Interviewer: The target is the exodeoxyribonuclease 7 small subunit from Helicobacter: MQDELFETEKAPPKNAKNAPKKSFEEHVHSLEQAIDRLNDPNLSLKDGMDLYKTAMQELFLAQKLLENAYLEYEKLQTTDKKA

The starting nanobody, numbered sequentially along its chain, is: QVQLVESGGGSVQAGGSLRLSCAASGNTRSIEIYGWFRQAPGKEREGVAALRTGNGKTYYADSVKGRFTVSLDNAKNTVYLQMNSLKPEDTALYYCAADRYRFPDLWDNDEAYNYWGQGTQVTVSA

A model of the two together, with the target as the first chain:
Amino acid sequence: MQDELFETEKAPPKNAKNAPKKSFEEHVHSLEQAIDRLNDPNLSLKDGMDLYKTAMQELFLAQKLLENAYLEYEKLQTTDKKA
Amino acid sequence: QVQLVESGGGSVQAGGSLRLSCAASGNTRSIEIYGWFRQAPGKEREGVAALRTGNGKTYYADSVKGRFTVSLDNAKNTVYLQMNSLKPEDTALYYCAADRYRFPDLWDNDEAYNYWGQGTQVTVSA
Repeated sequence: MQDELFETEKAPPKNAKNAPKKSFEEHVHSLEQAIDRLNDPNLSLKDGMDLYKTAMQELFLAQKLLENAYLEYEKLQTTDKKA
Repeated sequence: QVQLVESGGGSVQAGGSLRLSCAASGNTRSIEIYGWFRQAPGKEREGVAALRTGNGKTYYADSVKGRFTVSLDNAKNTVYLQMNSLKPEDTALYYCAADRYRFPDLWDNDEAYNYWGQGTQVTVSA
């Protein structure tokens, strides 16, 4: 798997220990926290708009992780690794 | 499926210029955004520039504004990164990335891109 069979479907590995990226579950957790805060009756319009943007970003990034997992699954279905 | 192949990397003296190319093939009509990223040894990968395919809008990291220009040749499905006034700090492995969906505030977030090239090395000597 270390060769040219790996076309372009995911980011190449970083060469340094990076800051932890959020998992799918961590993105969903952040989204849930943002939704809970949007229910605060003391929330200003400005803070609500900022919080909404944050929630939409977390949702988008969670969806990207699902799409990547689907692409990996589809690769396994159609790619003959040794057969 | 989309394949990306970078080229144009190399060595150059400080103050010089290089132009990187990223040839896209496959289902390129579905691409909403192209991005250029770079990673220097021991550092996190960072967004450098991006271009939205629909309207040509461009985005740049502050460290490269005024020196780098991203462009797209739709006829060739090729994205370019023109790098002028190069500095030793620009030394890195440069990656082309693409995605079918864009979120403007995430143009520099590598997690937002599902298609990647293998990278081309740029080395700038003093």

Designer: All structures and binding changes here are computed predictions, not laboratory measurements.

Interviewer: What would you expect from mutating the binder's Phe103 to Ser, Asp105 to Met, Asp110 to Trp and Ala112 to Tyr?

Designer: Expect weaker binding than the start. These mutations remove acids and redistribute bulk within CDR3, the third binding loop. Neither design settles reliably on the target, so contacts cannot explain the difference.

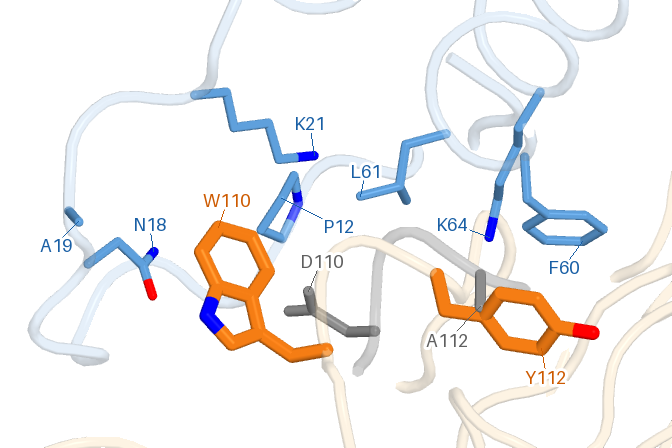
Binder Asp110 to Trp and Ala112 to Tyr with target Asn18, Lys21, Phe60 and Leu61; old side chains are gray, new ones orange and target residues blue. These views use one predicted model apiece and draw its polar contacts as dashes; the description keeps to bonds found in a majority of the models.

Interviewer: Would you expect Tyr101 to Trp, Phe103 to Glu, Asp110 to Ser and Ala112 to Lys to help the binder engage?

Designer: No, they should hinder engagement. This variant enlarges an aromatic side chain and rearranges the charges of CDR3, but its placement is as uncertain as the start's.

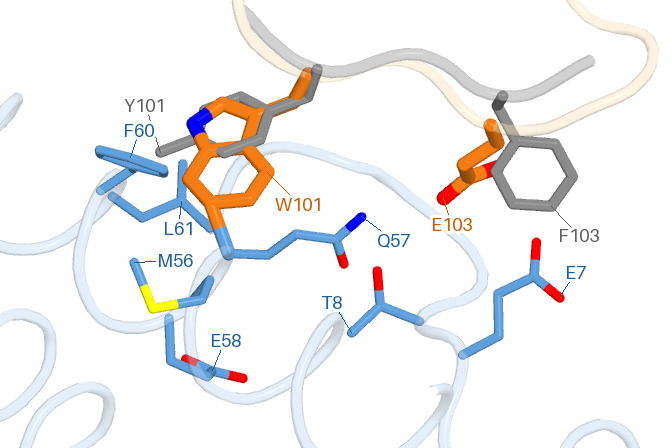
Binder Phe103 to Glu and Tyr101 to Trp with target Met56, Gln57 and Phe60, the old binder overlaid on the new pose.

Interviewer: Is the variant with Asp99 to Gln, Leu106 to Phe and Asp110 to Tyr worse than the starting design?

Designer: Yes, it is predicted to be worse. CDR3 loses negative charge and gains aromatic rings, without finding a dependable way to sit on the target.

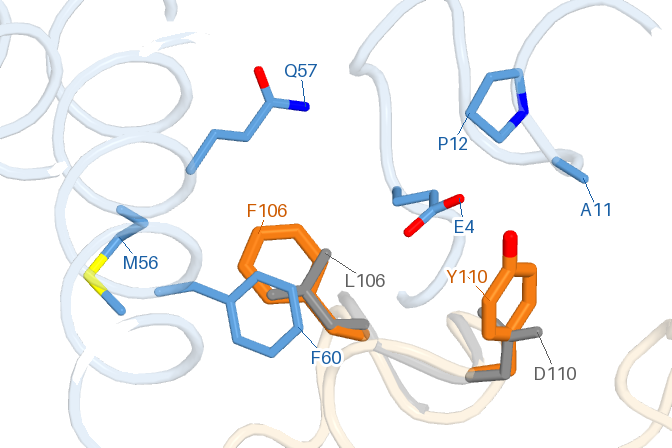
Binder Leu106 to Phe and Asp110 to Tyr with target Met56, Gln57 and Phe60, the old binder overlaid on the new pose.

Interviewer: How do Asp99 to Trp, Asp105 to Glu and Asn109 to Tyr change affinity?

Designer: They are predicted to lower it. Large rings replace small polar groups in CDR3 and an acid grows longer. The binding mode stays unresolved, so I cannot name a cause.

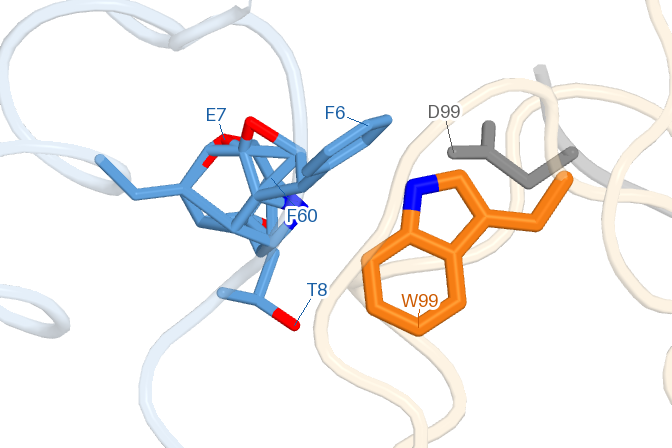
Binder Asp99 to Trp with target Phe6, Glu7, Thr8 and Phe60, the old binder overlaid on the new pose.

Interviewer: What happens if we go with Leu106 to Arg alone?

Designer: Predicted binding gets weaker. A hydrophobic CDR3 side chain becomes long and positively charged, though there are no trustworthy contacts to show why that matters.

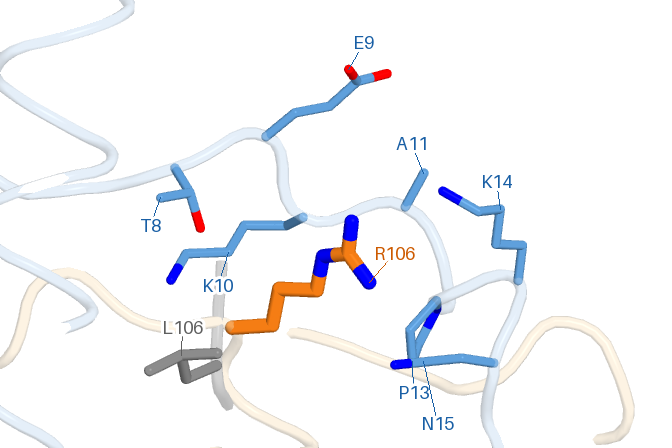
Binder Leu106 to Arg with target Glu9, Lys10 and Lys14, the old binder overlaid on the new pose.

Interviewer: And what would you expect from Leu106 to Asn?

Designer: Expect weaker binding, again with no settled pose. Asparagine is close to leucine in size but polar. Since both it and arginine do worse, I infer that this position prefers a hydrophobic side chain. The starting design remains the current lead.

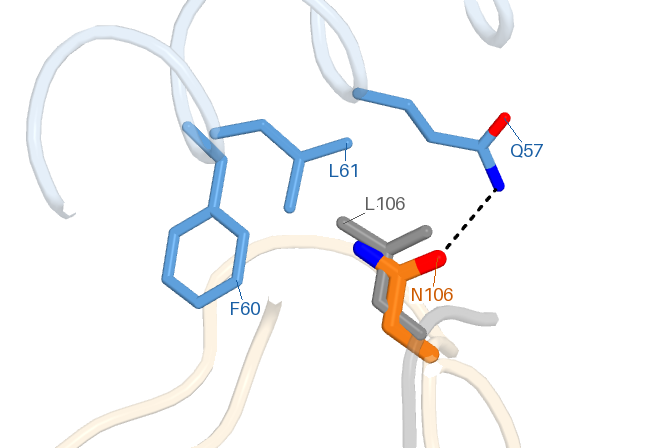
Binder Leu106 to Asn with target Gln57, Phe60 and Leu61.

Interviewer: Would you expect Phe103 to Met with Glu111 to Asp to help?

Designer: Yes, they should help, and this becomes the current lead. Where the start had no reliable placement, CDR3 now has definite contacts. Met103 rests against the target's helical Gln57 and Phe60, while Asp111 forms a salt bridge with Lys21 in a target loop. Flexible methionine may fit the helix more easily than a rigid ring, and the shorter acid may position its charge better. They arrive together, so neither gets sole credit.

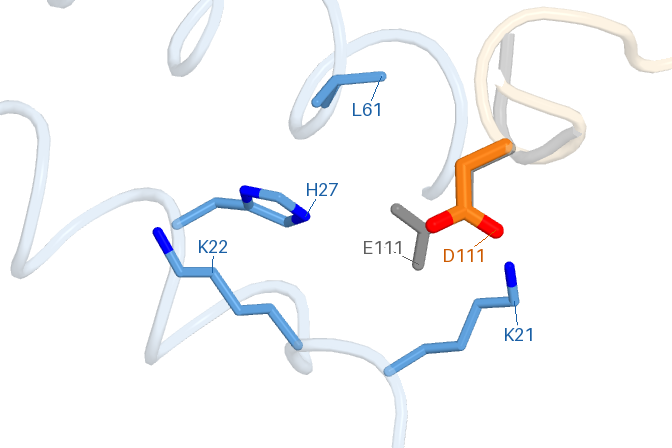
Binder Glu111 to Asp with target Lys21, Lys22, His27 and Leu61.

Interviewer: Is the Tyr101 to Asp variant worse than the current lead?

Designer: No, it is predicted to be better, and we keep it. In CDR3, Tyr101 lay against target Phe60. Aspartate preserves that contact and adds a salt bridge to target Lys64, despite sitting near the like charge of Glu67. The binder's Pro104 also gains contact with target Gln57 and Phe60, including a backbone hydrogen bond to Gln57. The charge pairing, the loop's closer fit, or both could account for the gain.

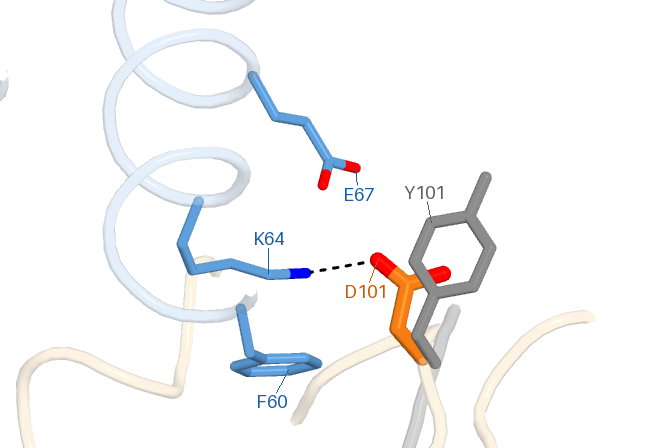
Binder Tyr101 to Asp with target Phe60, Lys64 and Glu67.

Interviewer: How do Asp99 to Glu, Asp101 to Asn, Asp105 to Thr and Tyr115 to His affect affinity?

Designer: They lower predicted affinity sharply, and the pose becomes unreliable. In the current lead, Asp99 and Asp101 pair with target Lys64, Asp105 pairs with Lys53, and Tyr115 leans on Leu71. Neutralizing acids that face lysines plausibly hurts, but the longer acid at 99 or the smaller ring at 115 could also contribute.

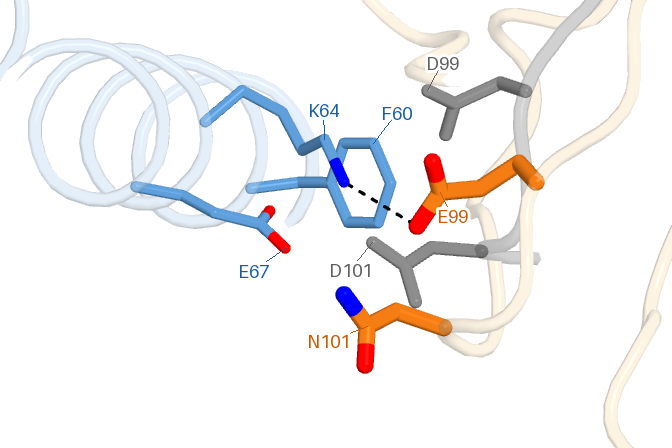
Binder Asp101 to Asn and Asp99 to Glu with target Phe60, Lys64 and Glu67.

Interviewer: What happens to binding with Pro104 to Thr?

Designer: It weakens in the prediction. This CDR3 proline sits against target Met56, Gln57 and Phe60, whereas threonine makes no lasting contact. The binder shifts, and although Met103 and Arg45 pick up contacts, Arg100 loses its salt bridge to target Glu67, and framework residues Arg45 and Tyr95 let go of target Ala16. Proline restricts the backbone, so it may hold the loop in a useful shape.

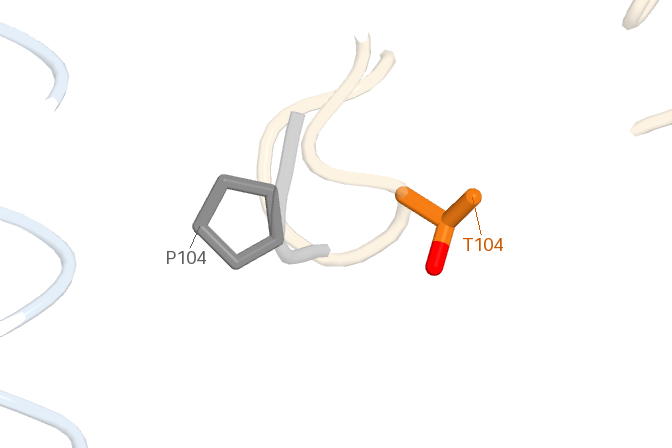
Binder Pro104 to Thr, the old binder overlaid on the new pose, with no target residue near enough to draw.

Interviewer: What would you expect from Asp99 to Thr, Arg100 to Pro, Asp111 to Ile and Tyr113 to Trp?

Designer: Expect much weaker binding, with no dependable pose. The variant gives up the salt bridges from Asp99 to target Lys64 and from Arg100 to target Glu67. Isoleucine also cannot replace the hydrogen bond Asp111 now makes to the backbone of target Lys21, while Tyr113 reached target Lys17 through its own backbone. Losing polar partners seems a likely cause, though proline could also distort CDR3.

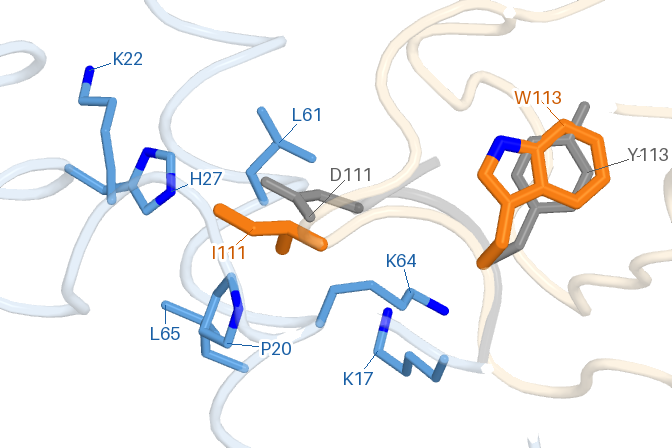
Binder Asp111 to Ile and Tyr113 to Trp with target Lys17, Pro20 and Lys22, the variant overlaid on the earlier pose.

Interviewer: Would you expect Glu32 to Lys, Asp110 to Glu and Tyr113 to Trp to improve engagement?

Designer: Yes, they should, and all carry forward. Glu110 keeps the aspartate's hydrogen bond to target Asn18 and salt bridge to Lys21, and now also nestles against Asn18, perhaps through its extra length. Trp113 retains the backbone bond to target Lys17. Position 32, in CDR1, has no consistent contact either way, and Pro104 loses its hold on target Gln57. Glu110 offers the clearest explanation, but its effect is not isolated.

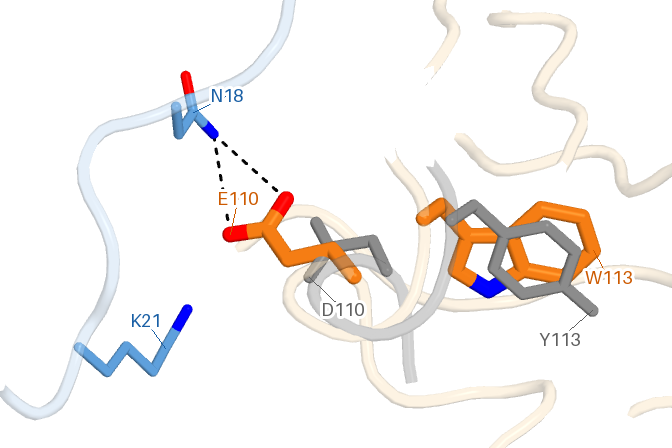
Binder Asp110 to Glu and Tyr113 to Trp with target Asn18 and Lys21.

Interviewer: Is the Tyr115 to Gln variant worse than the current lead?

Designer: Yes, the prediction is worse. The tyrosine at the end of CDR3 covers target Leu71, and glutamine does not maintain that contact. The pose moves: Asp111 gains a salt bridge to target Lys21, but Arg45 and Tyr95 lose target Ala16, and Glu110 loses its hydrogen bond to Asn18. A broad ring against leucine seems to steady the wider interface.

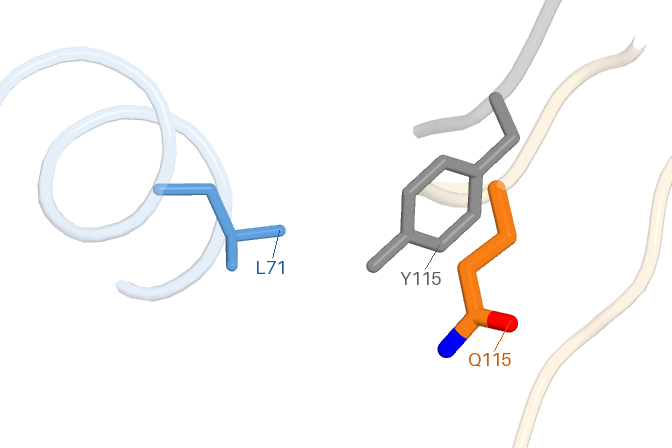
Binder Tyr115 to Gln with target Leu71.

Interviewer: How do Asp99 to Gly, Asp111 to Leu and Asn114 to Gly change affinity?

Designer: Predicted affinity falls steeply, and the placement becomes uncertain. Asp99 paired with target Lys64, Asp111 bonded to the backbone of Lys21, and Asn114 touched Lys64 and Leu71 while hydrogen bonding to Glu67. The replacements have no polar side chains to do this, and the glycines may also loosen CDR3.

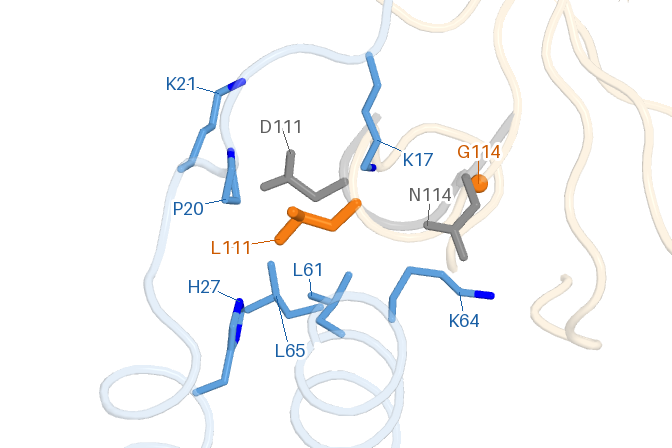
Binder Asp111 to Leu and Asn114 to Gly with target Lys17, Lys21 and Lys64, the variant overlaid on the earlier pose.

Interviewer: What happens if we go with Asn55 to Asp, Arg102 to Tyr, Asp108 to Asn and Asn109 to Gln?

Designer: Predicted binding improves, making this the current lead, though the contacts do not explain it well. Position 55 in CDR2 and position 108 in CDR3 stay off the target, 102 only grazes target Phe60 before and after, and 109 loses a faint touch on Leu61. Elsewhere, Arg45 gains a hydrogen bond to target Asn18 and Met103 reaches Met56, while Pro104 leaves Phe60. Asp101 loses its bridge to target Lys64, and Asp99 replaces it as the acid near Glu67. The benefit may be indirect.

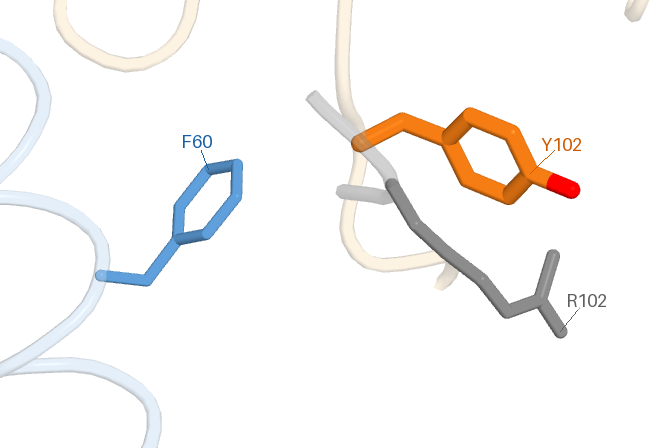
Binder Arg102 to Tyr with target Phe60.

Interviewer: What would you expect from Asp99 to Tyr, Leu106 to Phe and Asn114 to Asp?

Designer: Expect far weaker binding and no reliable pose. Tyrosine cannot reproduce the salt bridge from Asp99 to target Lys64. Leu106 fitted against target Gln57, Phe60 and Leu61, where a ring may be too bulky. Asn114 now links the target's loop and helix, hydrogen bonding with Asn15, Lys17 and the backbone of Lys64, and aspartate lacks its side-chain donor. Any of these could be responsible.

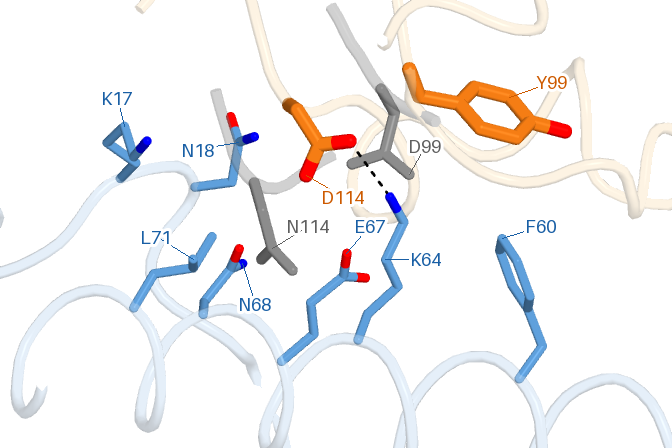
Binder Asn114 to Asp and Asp99 to Tyr with target Lys17, Lys64, Glu67 and Asn68.

Interviewer: Which design comes out best overall?

Designer: The lead that last gained Asp55, Tyr102, Asn108 and Gln109. It has a confident modelled interface and is predicted to bind far better than the start: QVQLVESGGGSVQAGGSLRLSCAASGNTRSIKIYGWFRQAPGKEREGVAALRTGDGKTYYADSVKGRFTVSLDNAKNTVYLQMNSLKPEDTALYYCAADRDYMPDLWNQEDAWNYWGQGTQVTVSA

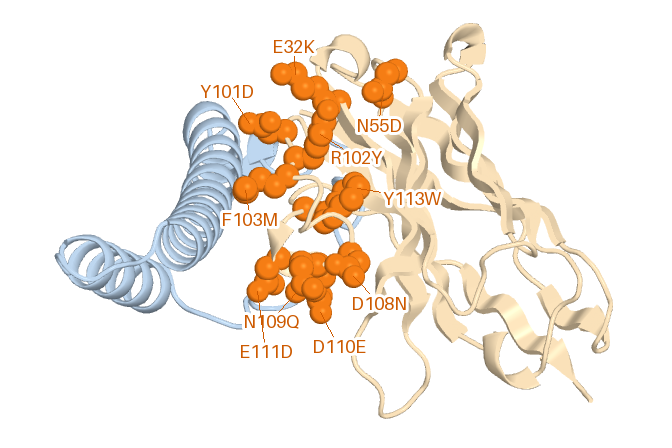
The final complex, with the target pale blue, the binder pale orange and side chains that differ from the start as orange spheres.

Interviewer: What does this target want from a binder?

Designer: The predictions favor a binder that holds both the helical face from Lys53 to Glu74 and the loop from Lys14 to Lys21. On the helix, they favor hydrophobic Met103 and Leu106 around target Phe60, the ring of Tyr115 on Leu71, and the acids Asp99 and Asp105 facing Lys64 and Lys53. Aspartate is preferred to tyrosine at 101 and proline to threonine at 104, even though Asp101's salt bridge and Pro104's contacts do not persist.

On the target's loop, they favor the acids Glu110 and Asp111 near Lys21, with Asn114 spanning loop and helix. Backbone hydrogen bonds from Trp113, Trp116 and Gly117 complete that hold, alongside framework Arg45 and Tyr95.

The clearest things to avoid, from single mutations, are polar residues at 106, threonine at 104 and glutamine at 115. Every variant replacing Asp99 or Asn114, or making 111 hydrophobic, also fares worse, though always alongside other mutations. Overall, the predictions favor keeping acids opposite the target's lysines and hydrophobic side chains on the helix's nonpolar patches.